# Side-chain preferences of a minibinder for a DUF934 protein

This site on a DUF934 domain-containing protein from Betaproteobacteria places aromatic rings and exposed glycine backbone beside charges of both signs. A binder has to cover the nonpolar surface without stranding those charges. Here a 70-residue helical minibinder is varied against it. Nothing was made or assayed; all structures and binding effects are computed.

Target: MATLIRNRRIETGNPRSPEAGEVVRLEPHEDPAGVAARLATAARVEVNFPKFGDGRGYSIARLLRERYGYGGELRAVGEVARDNLSYLESAGFDAFELRDGEDPTEALAAFDDFSEAYQASAKRPVPLFRRRPA

Starting binder: SEDEEYEEVYDMLKDVLENYPVEEEERKLLEKLLKDFEIYYEKRDVKKTYFLQGIIMDMLYYILQRNKEQ

Predicted structure:
């Protein structure tokens, strides 16, 4: 049984329970422009991750949040595990359907605020990338 | 080699960000991912390095594909 984490809480119950409104689903090859008209009434949007390291859904999430202004539940489904949760949240996901076999308590720890990323400029005097002179 | 893989990620990210339209928050996410990639590369955390490399490269290819019709 898959476990749902939403807003950094383990949700009880069936994560796939029927919703009153439409569940809008996107595969990583799909363009979110194709579902833009459905976003206003969606119960939630799900983006599928067919493999653990698939990065296409990260761009889809940014488009949904920034270009299309989607403010509802955005759920990562499929190959979702503890090691990608923090990055998925940074992309705009607020719900995570963990794949079978994941420990929900360990997965919640993935959202802990580790100072490594916030202190990188202090520990790395060279910028992450340099722009070419104009 | 590991040095070639690092340079390829960095070079492609710079090329895409300099030459193609990228949403501002998408760019910020790519920069965050690159920063973490460099941290785990220096720590020799192969699993996290390859995971972040894959995410970055998939995002960059998605951006390029999105813009090829332009």
């Amino acid at each position: 049984m898959a476990t749902l984490i939403r807003n950094r809480r383990i949700e009880t119950g069936n994560p796939r329970s029927p919703e009153a409104g439409e569940v809008v689903r996107l595969e990583p090859h799909e363009d979110p422009a194709g579902v833009a008209a459905r976003l206003a009434t969606a119960a939630r949007v799900e983006v599928n991750f067919p493999k653990f390291g698939d990065g296409r859904g990260y761009s889809i999430a940014r488009l949904l949040r920034e270009r299309y202004g989607y403010g509802g539940e955005l759920r990562a489904v499929g190959e979702v595990a503890r090691d990608n949760l923090s990055y998925l949240e940074s992309a705009g996901f607020d719900a995570f359907e963990l794949r079978d076999g994941e420990d929900p308590t360990e997965a919640l720890a993935a959202f802990d605020d580790f100072s490594e990323a916030y202190q990188a400029s202090a520990k790395r005097p060279v910028p992450l990338f340099r722009r070419r002179p104009a | 080699s590991e040095d070639e893989e690092y340079e390829e990620v960095y070079d492609m990210l710079k090329d895409v960000l300099e030459n193609y339209p990228v949403e501002e928050e998408e760019r910020k996410l790519l920069e965050k991912l690159l920063k973490d990639f460099e941290i785990y590369y220096e720590k020799r955390d192969v699993k996290k390095t390859y995971f972040l490399q894959g995410i970055i490269m998939d995002m960059l290819y998605y951006i390029l594909q999105r813009n090829k019709e332009q």

Mutated positions always belong to the binder. Each design is compared with the running best, initially the starting binder, and its mutations carry forward only where stated.

## The periphery and the aromatic patch

If Tyr10→Trp/Glu18→Val/Ile39→Met is made, binding is likely to be comparable. Position 10 in helix 1 trades target Phe129 for Arg132, Met39 in helix 2 reaches target Ala117, and position 18 stays off the interface. These peripheral positions appear tolerant.

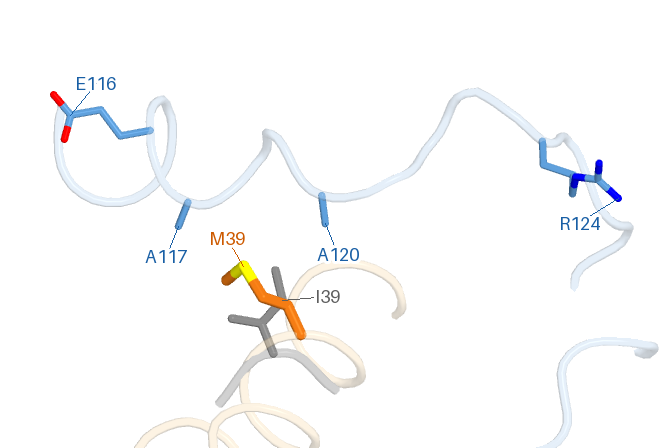
Ile39→Met near target Ala117, Ala120 and Arg124, with the old side chain gray, the new one orange and target residues blue. In every panel, a dashed line is a polar contact in that particular model; a bond that most other predictions lack is treated as absent in the text.

Relative to the running best, Ile39→Tyr/Phe51→Ile/Leu52→Lys is predicted to disfavor complex formation. In helix 3, Phe51 touches target Phe52, Gly53, Asn84 and Tyr87, whereas Ile51 keeps only Phe52, and the binder moves. Lys52 sets a charged side chain against target Tyr87, plausibly a poorer partner than leucine.

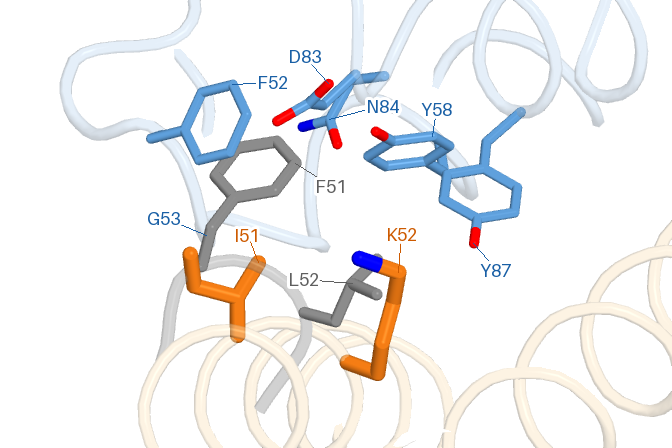
Phe51→Ile/Leu52→Lys with target Phe52, Gly53, Asn84 and Tyr87.

Modelled binding with Leu29→Glu/Tyr40→Phe worsens. Leu29 in helix 2 nestles among target Tyr58, Arg62, Ser90 and Ala91. Glutamate forms a salt bridge with Arg62 but leaves Tyr58 and Ser90, suggesting that the ion pair does not repay the lost nonpolar cover. Phe40 meets target Glu116.

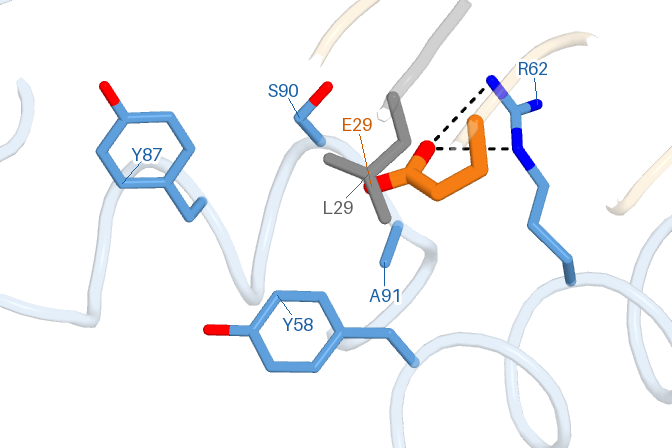
Leu29→Glu with target Tyr58, Arg62, Ser90 and Ala91.

## The charged edge and helix 2

For Glu23→Arg/Glu26→Lys/Glu42→Arg, the predicted consequence is a loss of binding. Loop residue 23 replaces its salt bridge to target Arg67 with a like-charge approach. Position 26 loses its hydrogen bond to target Ser59, and position 42 its salt bridge to target Arg124. These arginine-bearing surfaces probably suit acids better.

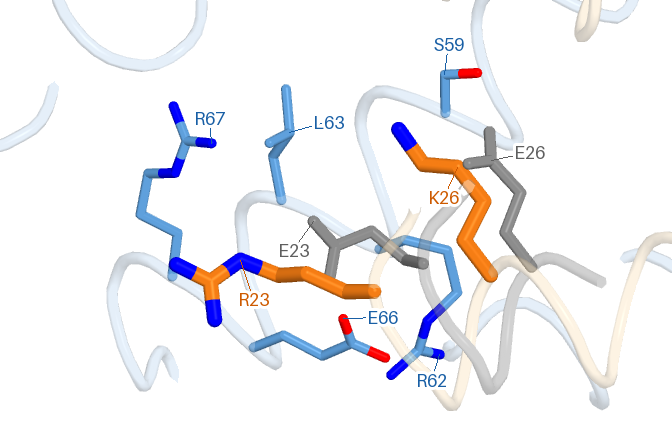
Glu23→Arg/Glu26→Lys with target Ser59, Arg62 and Arg67.

Introducing Leu29→Phe/Phe51→Lys/Leu52→His gives a large decline in predicted binding. No reliable complex emerges, so new contacts cannot be read. The original residues cover target Tyr58, Phe52 and Tyr87, where extra bulk or polarity may fit badly.

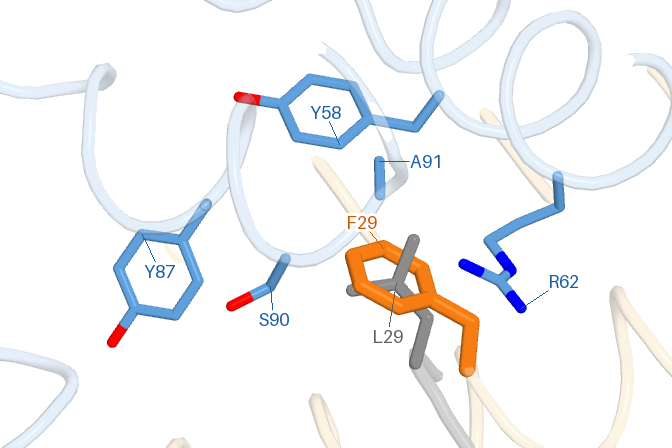
Leu29→Phe with target Tyr58, Arg62, Ser90 and Ala91.

Applied to this binder, Tyr10→Phe/Leu33→Lys is predicted to be strongly detrimental, again leaving the placement uncertain. Position 10 accepted tryptophan earlier, so suspicion falls on replacing Leu33, which rests against target Tyr87, with a charge.

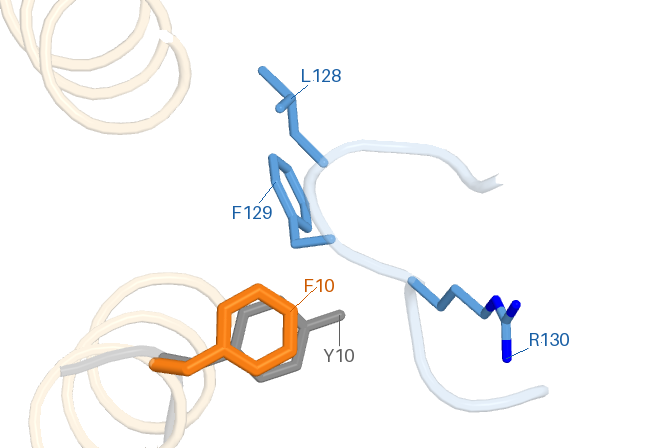
Tyr10→Phe near target Leu128, Phe129 and Arg130, with the variant overlaid on the earlier pose.

With Glu25→Gly/Ile39→Lys, binding is likely to be much poorer. Glu25 lies against target Arg62 and Glu66, but neither new residue holds a contact. The binder shifts, and its Tyr62 loses a hydrogen bond to the backbone of target Glu30. The contacts do not reveal which mutation is responsible.

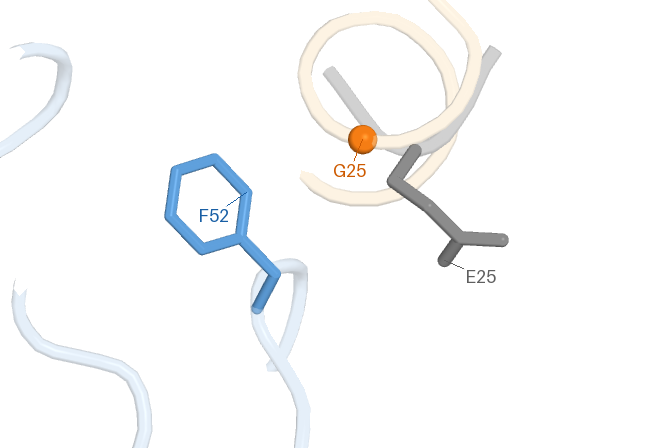
Glu25→Gly with target Phe52, the old binder superposed on the new pose.

Leu29→Met/Glu42→Pro is expected to disfavor complex formation. Methionine retains target Tyr58, Ser90 and Ala91 but not Arg62. Proline gives up the salt bridge to target Arg124 and, lacking a backbone NH, may also disturb helix 2.

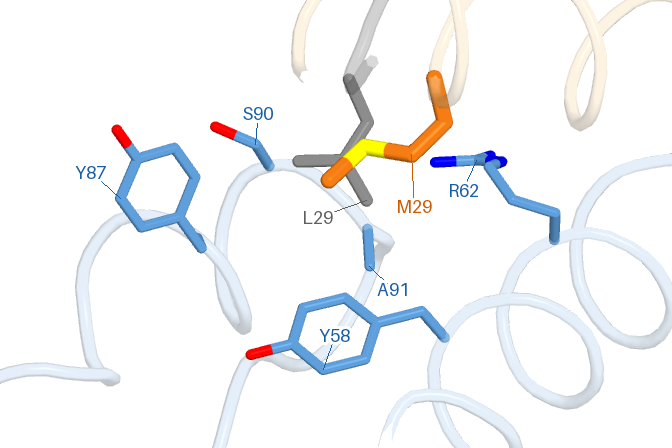
Leu29→Met with target Tyr58, Arg62, Ser90 and Ala91.

## Helix 3 and the neighboring contacts

Predicted binding with Lys35→Ala/Asp58→Asn worsens. Asn58 removes a like-charge approach to target Asp54, but also loses the hydrogen bond to the backbone of target Gly55. Ala35 only grazes target Ser121. These mixed changes offer no clear explanation.

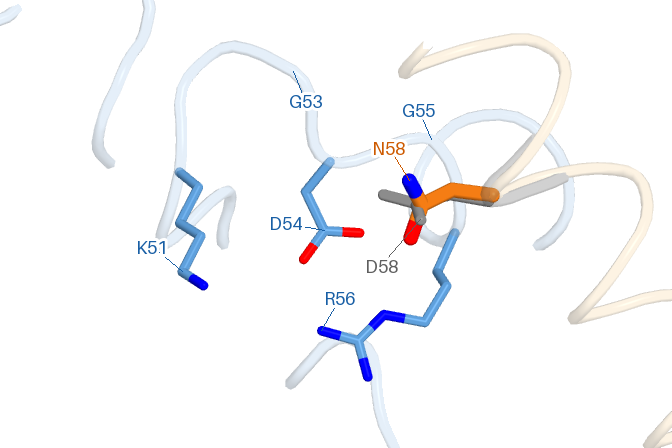
Asp58→Asn with target Lys51, Asp54 and Gly55.

For Leu17→Met/Phe51→Leu, the computed consequence is a gain in binding, and this design becomes the running best. Leu51 keeps target Phe52 and adds Asp83, while giving up Gly53, Asn84 and Tyr87. Binder Asp58 now pairs with target Lys51, and binder Met59 reaches target Gly55. Since position 17 is off the interface, the smaller leucine may be letting helix 3 settle better, although its effect is not isolated.

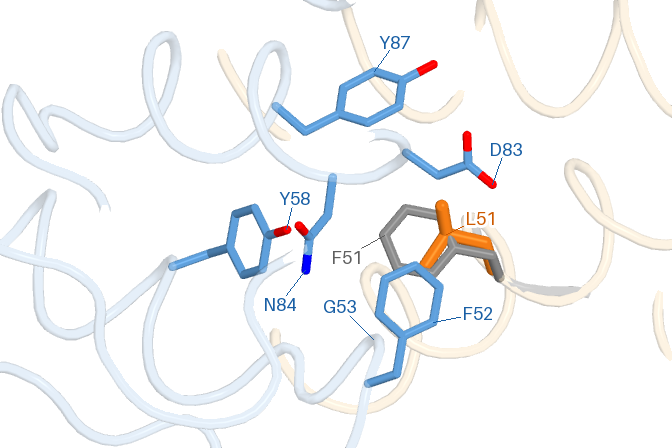
Phe51→Leu with target Phe52, Asp83, Asn84 and Tyr87.

Introducing Tyr6→Phe/Glu23→Asp brings a decline in predicted binding. Position 6 loses target Arg132. In this design the shorter acid at 23 relinquishes target Leu63 and the Arg67 salt bridge, which plausibly explains the cost.

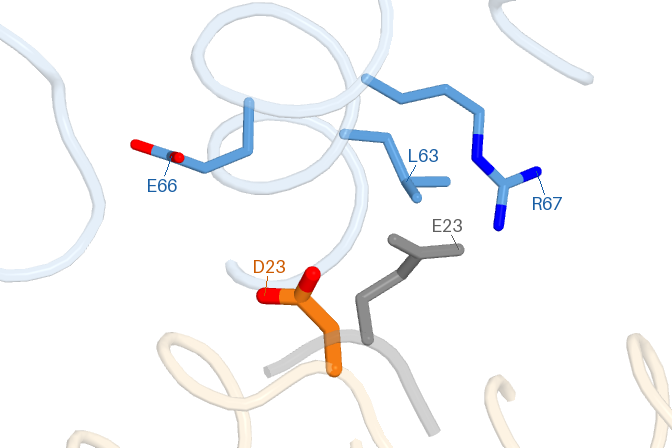
Glu23→Asp with target Leu63, Glu66 and Arg67.

Leu13→Phe/Leu33→Lys is predicted to be strongly detrimental and yields no dependable complex. Leu13 has no lasting target contact. Both designs containing Lys33 fare this way, strengthening the inference that target Tyr87 needs a nonpolar partner here.

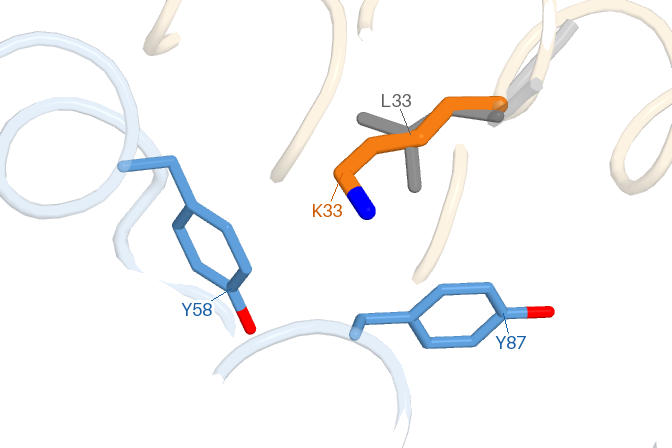
Leu33→Lys with target Tyr58 and Tyr87, the variant overlaid on the earlier pose.

## The two ends of the helical interface

If Glu25→Gly/Lys32→Tyr is made, binding is likely to be better, and both mutations join the running best. Tyr32 exchanges lysine's hydrogen bond to target Ser90 for broad ring contact with target Tyr87, Ser90 and Tyr118. Gly25 removes an acid from beside target Glu66. Its earlier poor showing with Lys39 therefore seems to depend on that partner or on the background.

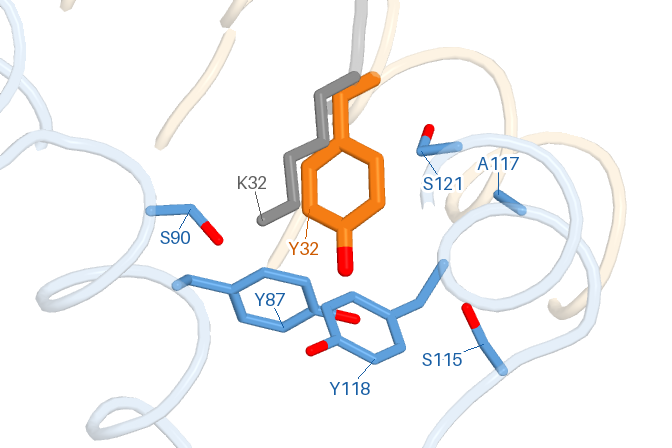
Lys32→Tyr with target Tyr87, Ser90 and Tyr118.

Glu23→Asp/Gly54→Ser/Asp58→Gly is predicted to favor complex formation, giving a new running best. Ser54 makes a hydrogen bond to the backbone of target Gly53, which glycine only brushed. Gly58 sacrifices the salt bridge to target Lys51 and the hydrogen bond to target Gly55, but removes the charge near target Asp54. This time Asp23 retains target Leu63 and the Arg67 bridge, and the backbone of binder Gly25 bonds to target Arg62. Smaller side chains may allow a closer approach.

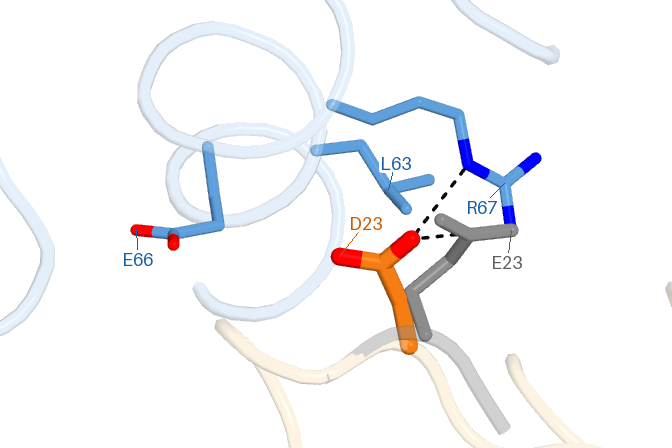
Glu23→Asp with target Leu63, Glu66 and Arg67.

Modelled binding with Glu7→Lys/Gly25→Val/Glu38→Asp worsens. Valine touches target Arg62 and Glu66 but forfeits the backbone hydrogen bond to Arg62, perhaps by holding the helix away. Binder Lys47 also loses its salt bridge to target Asp83. Asp38 reaches target Phe129, while position 7 stays clear.

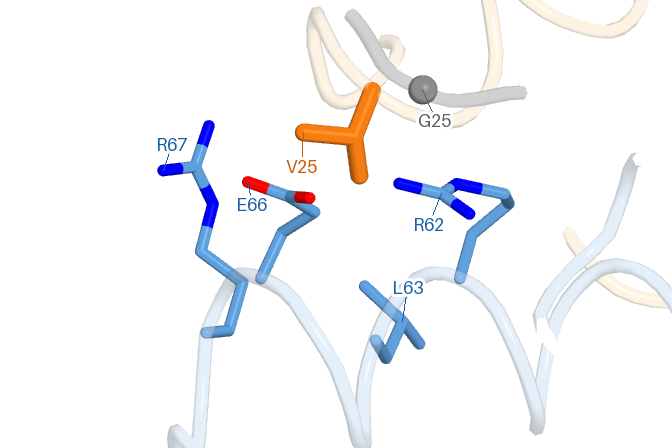
Gly25→Val with target Arg62 and Glu66.

For Lys28→Tyr/Lys35→Trp/Gly58→Glu, the predicted consequence is a large loss of binding. The binder adopts another orientation. Tyr28 trades a salt bridge with target Glu66 for a hydrogen bond to target Arg62, Trp35 meets target Ser121, Pro125 and Val126, and Glu58 touches target Phe52. The added bulk may be incompatible with the previous fit.

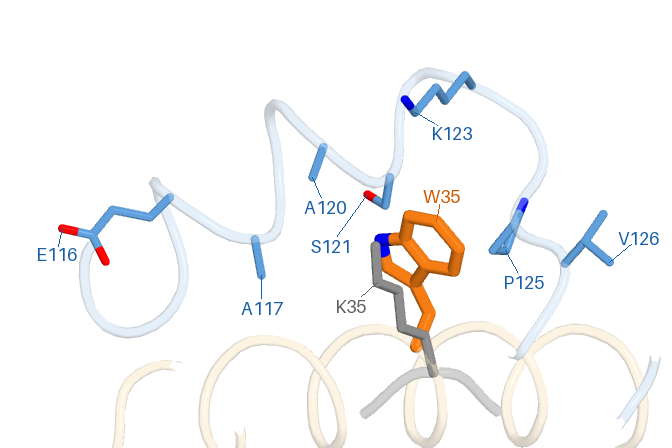
Lys35→Trp with target Ser121, Pro125 and Val126.

Introducing Tyr6→Asn/Met59→Phe produces a decline in predicted binding. Met59 lies on target Gly55 and Tyr58, whereas phenylalanine contacts Tyr58 and Ser59. The binder slides, and its Gly25 loses the bond to target Arg62. With position 6 out of contact, the rigid ring is the likelier cause.

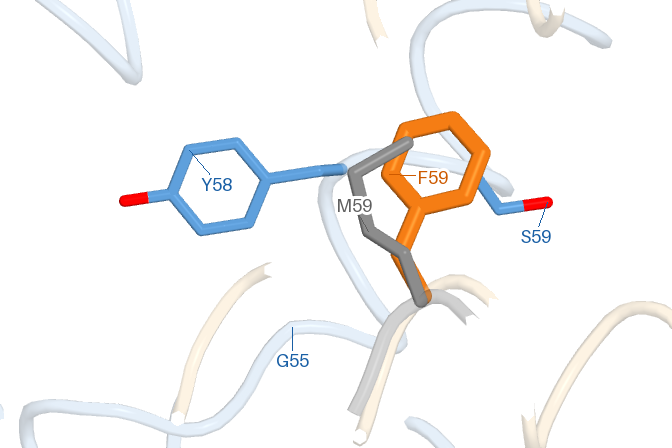
Met59→Phe with target Gly55, Tyr58 and Ser59.

Tyr6→Phe/Asp36→Val is predicted to be neutral, so the running best stands. Val36 loses the hydrogen bond to target Tyr87 but still touches its side chain and adds target Phe114, while Phe6 reaches target Leu128. Nonpolar contact may offset the missing bond.

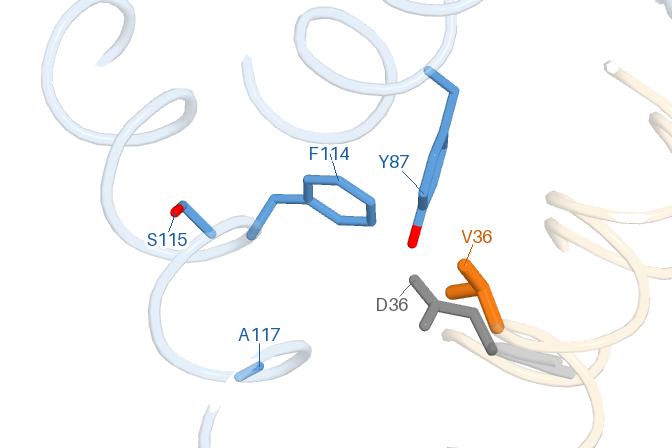
Asp36→Val with target Tyr87 and Phe114.

## What the predictions favor

The best design carries Leu17→Met/Glu23→Asp/Glu25→Gly/Lys32→Tyr/Phe51→Leu/Gly54→Ser/Asp58→Gly. It is predicted to bind far better than the starting binder, with a confidently modelled interface.

Final binder: SEDEEYEEVYDMLKDVMENYPVDEGERKLLEYLLKDFEIYYEKRDVKKTYLLQSIIMGMLYYILQRNKEQ

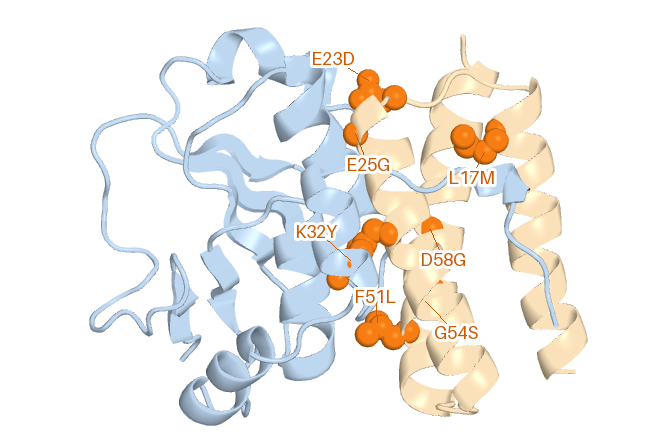
The final complex, with the target pale blue, the binder pale orange and side chains that differ from the start as orange spheres.

Because mutations come in groups, individual preferences remain inferences. The predictions favor a nonpolar center over target Phe52, Tyr58 and Tyr87, supplied by binder leucines at 29, 33, 51 and 52, Ile55 and flexible Met59, with a tyrosine ring at 32. Position 36 appears to accept aspartate or valine. Binder Tyr62, never varied, covers target Arg56, Ser59 and Ile60 and bonds to the Glu30 backbone.

Around this center they favor matched polar groups: binder acids at 23 and 26 for target Arg67 and Ser59, binder lysines at 28 and 47 for target Glu66 and Asp83, and binder Ser54 for the target Gly53 backbone. Glycine suits binder positions 25 and 58 in the final background. The predictions argue against charges at binder positions 29, 33, 51 and 52, bases at 23 and 26, and added bulk at 25, 58 and 59, where the binder appears to need a close approach.